# Mutations in a nanobody against Spirurina tubulin-specific chaperone A

The nanobody covered a helical surface of tubulin-specific chaperone A from Spirurina, a face rich in charged and polar side chains. All structures and binding effects described here were predicted by computation, and none is an experimental finding.

Target sequence: MADAALLKEVNIKTGIVKRLVKELACYKKEAEKEESKLKSMKADPKADEYLVKKQAEVLQDTRQMIPNCTQRVVKALEDLKKVSFLELPS

Starting nanobody: QVQLQESGGGLVQAGGSLRLSCAASGSNLRINLMGWYRQAPGKQRELVAAISKFGIPNYANSVKGRFTISRDNAANTVYLQMNSLKPEDTAVYYCNVEVILGGGGLEDYWGQGTQVTVSS

Predicted complex (target, then binder):
């Protein structure tokens, strides 16, 4: 009973950590792509000013997701450690 | 403000299949995570599956191999394909979305829930 319940919790929390780590890497890559797109739009004299402003806002929001994802990775790792018997002593 | 429209629940025989869907709507909507939770009577609400905006999923072990989560980012819609259903899958299924705020924070929105009943 305890081994099966512990394994279930460990598996769920490990899956969350793995997803969040991949998500963080993807946000970093997305920010790079969005920055390149914004630079291209600013260099185009026919670019729509509204769309340039919207793209800049998207980039800013994506960059701000990186520290938020980092914090969520740390939290997920802490939650995983709490269910592991290796982290029972404080 | 975000509105969620869930559909696809119902009564099905064991071994059968159902497909849940949840469409999110709102102005300037950006969604990070979409997913499904379930709650059976007398039990705590539990994660079933979630999928990031990048298509990266995670599943509860009890549904791996039987359920598939997917999303259509252009339609802000998440789907849960549920195959090989068991009576133990009987629960109210709730859609959950994480909306990205202008400052990079996240806000959770929940659907009203849809009943899935699996008869033996």
């Amino acid at each position: 009973m305890a081994d099966a319940a512990l394994l279930k919790e460990v598996n769920i929390k490990t899956g969350i950590v793995k997803r969040l780590v991949k998500e963080l890497a993807c946000y970093k890559k997305e920010a790079e792509k969005e920055e390149s797109k914004l630079k291209s739009m600013k260099a185009d004299p026919k670019a729509d000013e509204y769309l340039v402003k919207k793209q800049a806002e998207v980039l800013q929001d994506t960059r701000q997701m990186i520290p938020n994802c980092t914090q969520r990775v740390v939290k997920a790792l802490e939650d995983l450690k709490k269910v592991s018997f290796l982290e029972l002593p404080s | 403000q975000v509105q969620l429209q869930e559909s696809g629940g119902g009564l099905v025989q064991a071994g059968g299949s159902l497909r849940l869907s949840c469409a999110a709507s709102g102005s300037n909507l950006r969604i990070n995570l979409m997913g499904w939770y379930r709650q059976a009577p007398g039990k705590q609400r539990e994660l079933v599956a979630a999928i990031s905006k990048f298509g990266i999923p995670n599943y509860a072990n009890s549904v791996k191999g039987r359920f598939t989560i997917s999303r259509d980012n252009a339609a802000n819609t998440v789907y849960l394909q549920m195959n090989s259903l068991k009576p133990e899958d009987t629960a109210v299924y709730y859609c959950n979305v994480e909306v990205i705020l202008g400052g990079g924070g996240l806000e959770d929105y929940w659907g009203q829930g849809t009943q899935v009943t699996v008869s033996s």

Numbering is sequential along each chain and follows no antibody scheme. Initially, the binder's CDR2 lay along the target helix bearing Arg19, Glu23 and Tyr27, CDR1 reached target Glu23, Tyr27 and Asp61, and CDR3 met target Met65, Asn68 and Arg72. Each mutant was made from, and compared with, the best design so far, called the incumbent.

## G105Y

Following G105Y, the complex showed improved predicted binding, and the mutant became the incumbent. In CDR3, the new tyrosine only grazed target Asn68, as the glycine had, while binder Leu106 lost contact with target Met65. These contacts did not explain the gain.

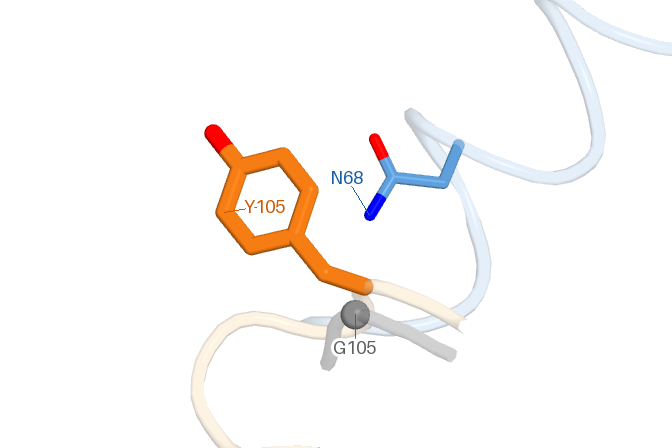
G105Y beside target Asn68, with the old side chain gray, the new one orange and target residues blue, as in all close-ups. Here and below, any dashes link polar atoms that lie close in one sampled model; the discussion ignores those that don't recur across predictions.

## N58L

For this binder, N58L was predicted to be roughly binding-neutral, and it was not retained. Asn58 in CDR2 had touched target Gly15 and hydrogen-bonded to Arg19. Leucine gave up that bond but lay against target Gly15 and Ile16, and binder Ser52 gained contact with target Glu23. The new packing may have offset the lost bond.

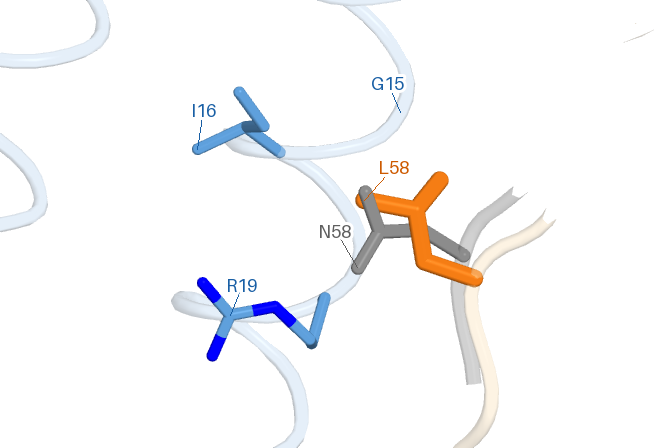
N58L with target Gly15, Ile16 and Arg19.

## G102A+L106I

The G102A+L106I form was predicted to grip the target less tightly and was discarded. CDR3 position 102 made no lasting contact as either residue. Leu106 had rested against target Arg72, which isoleucine scarcely reached. Added contacts from binder Ser52 and Phe54 to target Glu23 and Glu30, respectively, did not compensate. Either altered side-chain shape or reduced loop flexibility could have been responsible.

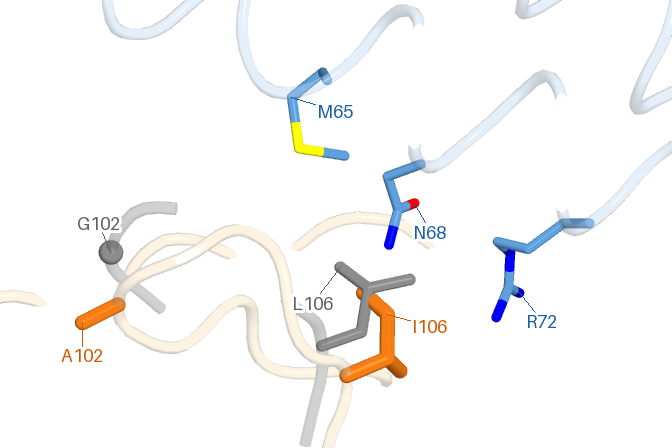
G102A+L106I with target Met65, Asn68 and Arg72.

## F54T+I100L

Following F54T+I100L, the binder was expected to bind far more weakly, so the incumbent stood. Phe54 in CDR2 had covered target Glu23, Cys26 and Tyr27, and Ile100 in CDR3 had met target Met65. The mutant could not be placed reliably. Threonine lacks the ring's broad surface and leucine branches differently from isoleucine, but their effects were not separated.

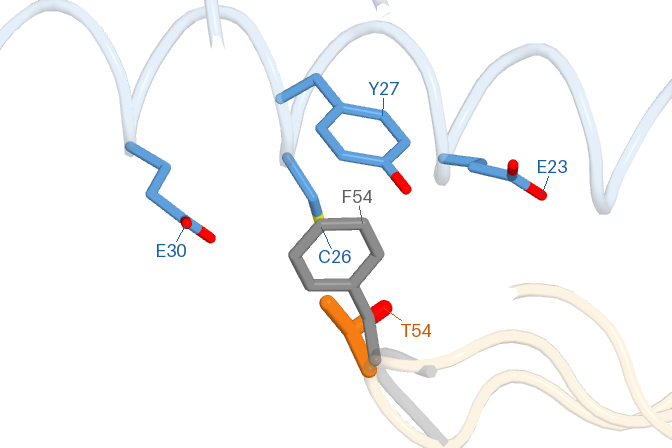
F54T, laid onto the earlier design's pose, with target Glu23, Cys26, Tyr27 and Glu30.

## G103R

With G103R, modelled binding held about steady, and the mutation was not adopted. The backbone of Gly103 in CDR3 had hydrogen-bonded to target Gln64 and Asn68. Arginine kept the Gln64 bond and leaned against that residue, perhaps making up for the missing bond to Asn68.

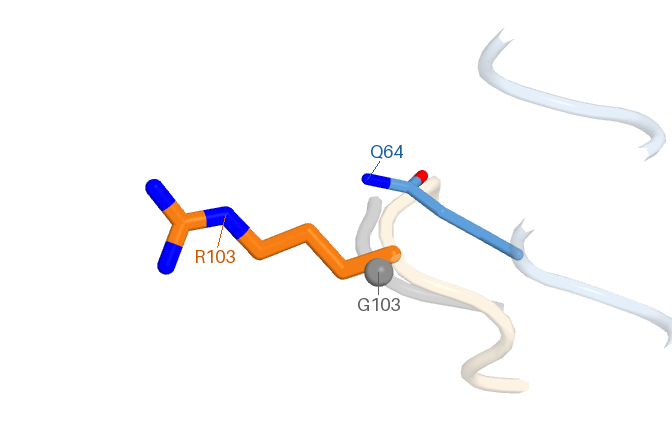
G103R with target Gln64.

## G103N

The G103N mutant's predicted affinity was far lower than the incumbent's, and it was rejected. Where glycine had bonded to target Gln64 and Asn68, no dependable binding arrangement emerged. Because arginine had been tolerated, size alone was an unlikely cause. Asparagine's polar group, held close to the backbone, may have disturbed the loop.

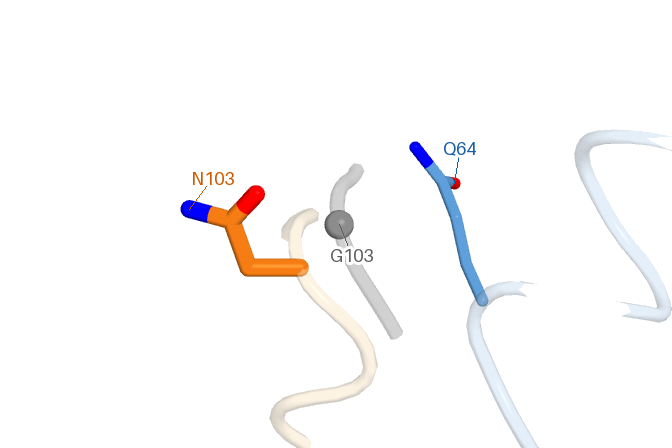
G103N with target Gln64.

## E98Y+I100Y

Following E98Y+I100Y, the complex showed severely impaired predicted binding, and the pair was dropped. In CDR3, Glu98 had formed a salt bridge with target Arg72, and Ile100 had contacted target Met65. The mutant's position on the target was uncertain. Loss of the charge pair, crowding by the rings, or both could have contributed.

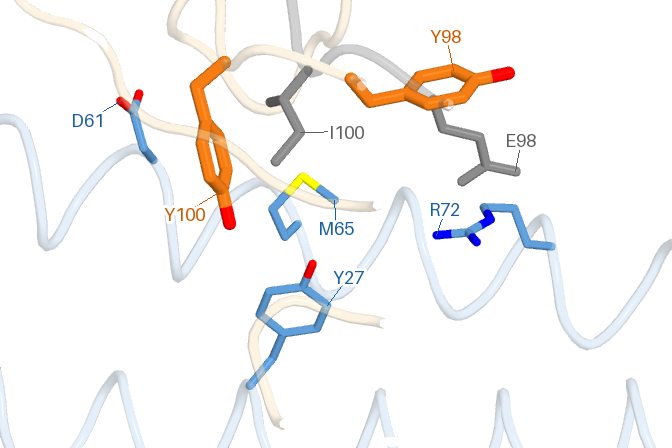
E98Y+I100Y with target Tyr27, Asp61, Met65 and Arg72.

## K53R+P57I

For this binder, K53R+P57I was predicted to help binding, and both mutations entered the incumbent. Lys53 in CDR2 had lain against target Tyr27. Arginine kept that contact and formed a salt bridge with target Glu30, as lysine had in the starting design but not after G105Y. Position 57 made no persistent contact before or after, although neighboring Ile56 gained one with target Glu23. Arginine's broad charged group may have suited the site, or removing proline may have relaxed the loop.

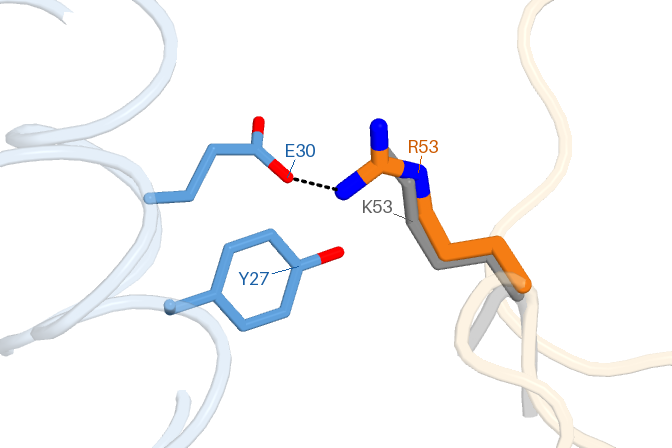
K53R with target Tyr27 and Glu30.

## I56S

The I56S form was predicted to grip the target far less tightly and was set aside. Ile56 in CDR2 had nestled among target Arg19, Lys22 and Glu23, whereas the serine mutant had no well-defined placement. These charged residues have hydrocarbon stems, which isoleucine probably covered in a way that small, polar serine could not.

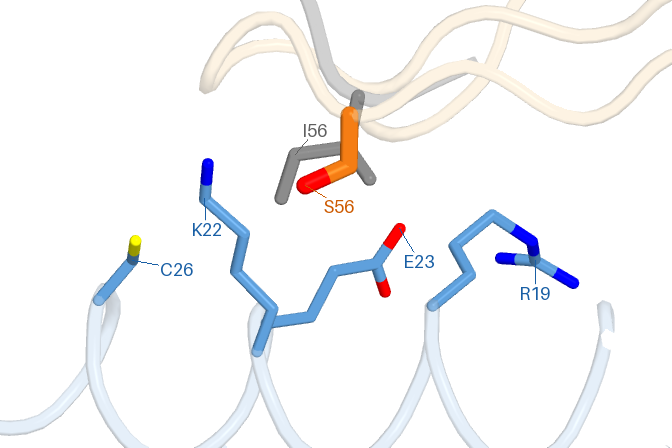
I56S with target Arg19, Lys22, Glu23 and Cys26.

## N58D+Y105G

Following N58D+Y105G, the binder was expected to bind much more weakly, and neither mutation was kept. Aspartate turned the hydrogen bond to target Arg19 into a salt bridge. Tyr105, which in this incumbent rested against target Asn68, reverted to a glycine that only brushed it. Binder Phe54 also lost target Glu23, and Gly103 lost its bond to target Asn68. The reversion undid an earlier gain and likely contributed; the salt bridge did not rescue the mutant.

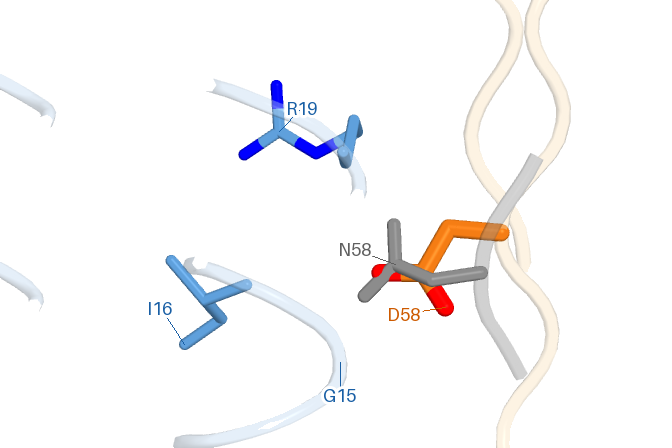
N58D with target Gly15, Ile16 and Arg19.

## Y105D

With Y105D, modelled binding weakened, so tyrosine remained. Aspartate made only marginal contact with target Asn68. A short, charged side chain presumably could not replace the ring's surface against the target's amide or its influence on CDR3 shape.

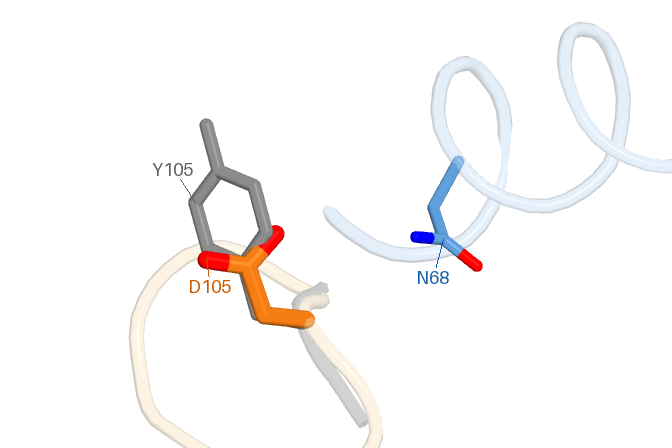
Y105D with target Asn68.

## S52E+I100V

The S52E+I100V mutant's computed affinity was far below that of the incumbent, which stayed in place. Ser52 in CDR2 had skimmed target Glu23, and Ile100 had contacted target Met65. No trustworthy arrangement was obtained for the mutant. Glutamate may have been repelled by Glu23, and valine may have been too short, but neither was tested alone.

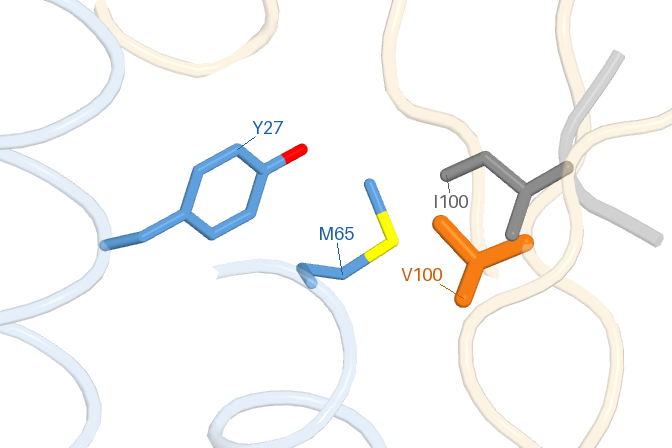
I100V with target Tyr27 and Met65.

## G104D

Following G104D, the complex showed greatly impaired predicted binding, and the mutation was rejected. Gly104 in CDR3 had hydrogen-bonded through its backbone to target Asn68, and the mutant's placement was unresolved. A charged side chain may have been hard to accommodate so near the helix, or the turn may have relied on glycine's flexibility.

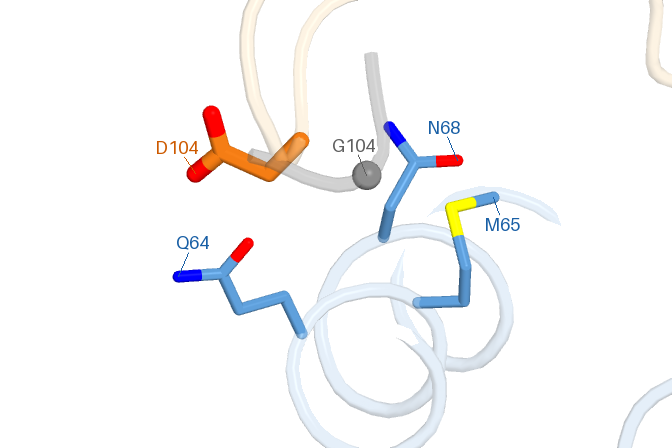
G104D with target Gln64, Met65 and Asn68.

## I56L+G104F

For this binder, I56L+G104F was predicted to hinder binding severely, and the incumbent was unchanged. Leucine kept isoleucine's contacts with target Lys22 and Glu23 but lost Arg19. Phe104 preserved the backbone bond to target Asn68, while neighboring Gly103 lost its own. Poorer fit in either loop could have accounted for the decline.

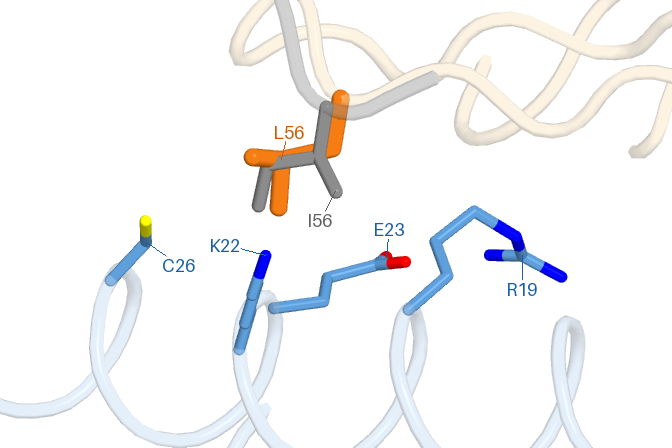
I56L with target Arg19, Lys22, Glu23 and Cys26.

## F54Y+L106M

The F54Y+L106M form was predicted to grip the target much less tightly and was not carried forward. Tyr54 retained target Cys26 and Tyr27 but lost Glu23 and Glu30. Met106 added target Met65 to leucine's contact with Arg72, and binder Gly103 lost its bond to target Asn68. The added hydroxyl may have displaced the ring, although methionine's share of the effect was unknown.

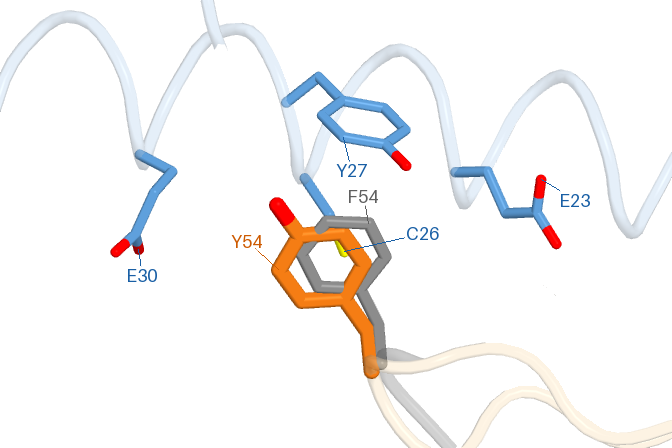
F54Y with target Glu23, Cys26, Tyr27 and Glu30.

## N58L with Arg53 and Ile57 present

Following N58L in this background, the binder was expected to bind more strongly, and the mutant became the incumbent. Leucine again gave up the hydrogen bond to target Arg19, but now reached Ile12 as well as Gly15 and Ile16. Binder framework residue Leu47 also met target Ile12. Since the same mutation had been neutral before K53R+P57I, that pair may have positioned CDR2 to cover this nonpolar patch more fully.

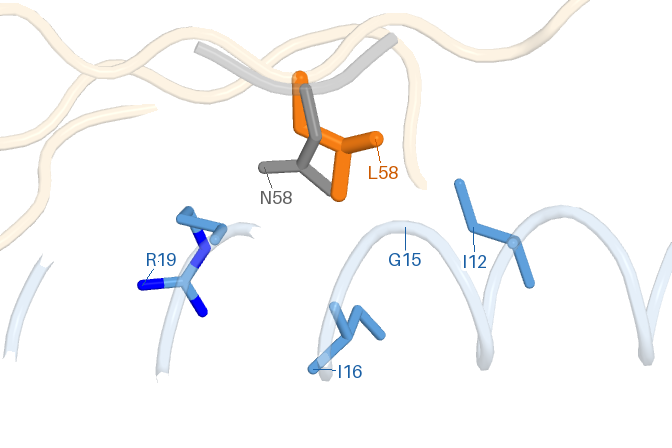
N58L with target Ile12, Gly15, Ile16 and Arg19.

## L58V+Y105F

With L58V+Y105F, modelled binding weakened, and both mutations were discarded. Valine contacted target Arg19 in place of Ile12, Gly15 and Ile16, apparently too short to span the patch. Phenylalanine, lacking tyrosine's hydroxyl, only grazed target Asn68. Either loss could have mattered.

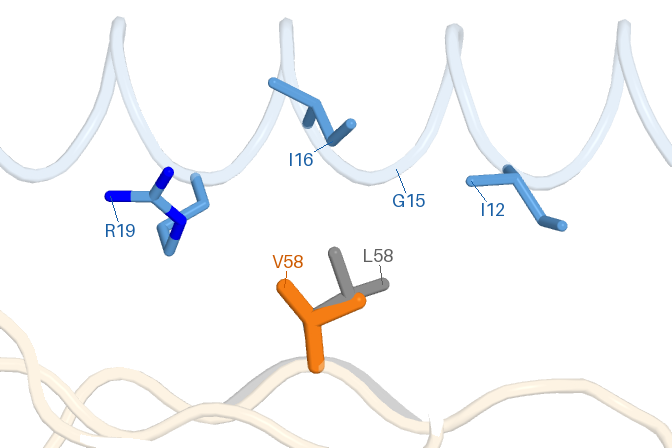
L58V with target Ile12, Gly15, Ile16 and Arg19.

## I56T+Y59F

The I56T+Y59F mutant's predicted affinity was far lower than the incumbent's, and it was not retained. Threonine kept target Arg19 and Lys22 but lost Glu23, while CDR2 position 59 remained at the edge of target Ile12. Binder Leu58 lost target Ile12 and Tyr105 lost its close contact with target Asn68, although Leu106 gained target Met65. A smaller, more polar residue at 56 was a plausible cause, as with I56S, but was not isolated here.

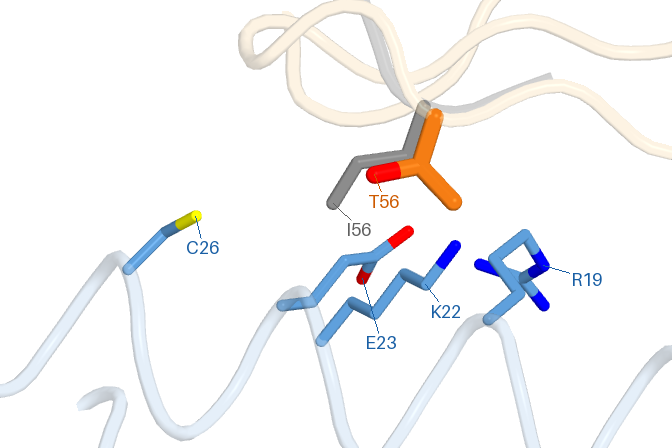
I56T with target Arg19, Lys22, Glu23 and Cys26.

## The final design and the target's preferences

The best design carried K53R+P57I+N58L+G105Y. It was predicted to bind far better than the starting nanobody, and its interface was modelled with confidence.

Final nanobody: QVQLQESGGGLVQAGGSLRLSCAASGSNLRINLMGWYRQAPGKQRELVAAISRFGIILYANSVKGRFTISRDNAANTVYLQMNSLKPEDTAVYYCNVEVILGGGYLEDYWGQGTQVTVSS

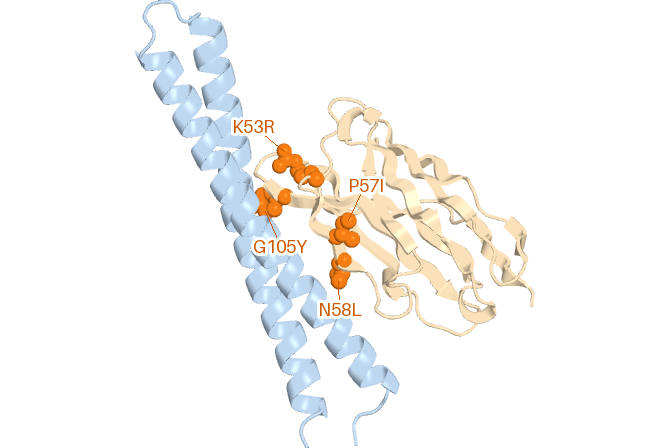
The final complex, with the target pale blue, the binder pale orange and side chains that differ from the start as orange spheres.

The predictions favored closely fitted nonpolar side chains along the target's first helix: binder Phe54 over target Glu23, Cys26, Tyr27 and Glu30; Ile56 among target Arg19, Lys22 and Glu23; and Leu58, joined by Leu47, on the patch around target Ile12. Binder Arg53, favored together with Ile57, paired with target Glu30. The final interface also included a salt bridge from binder Glu46 to target Lys8, hydrogen bonds from binder Asn32 to target Glu23 and Tyr27, and binder Leu33 against target Arg19, none probed by mutation.

In CDR3, the predictions favored glycines at 103 and 104 with their backbones bonded to target Asn68, although arginine was tolerated at 103. They also favored Tyr105 beside target Asn68, Ile100 against target Met65 and Leu106 against target Arg72.

The clearest substitutions to avoid were serine at 56, asparagine at 103 and aspartate at 104 or 105. Every replacement at 54, 100 or 106 also lowered predicted binding, even conservative ones, but always alongside another mutation, so the case for keeping those residues was less direct.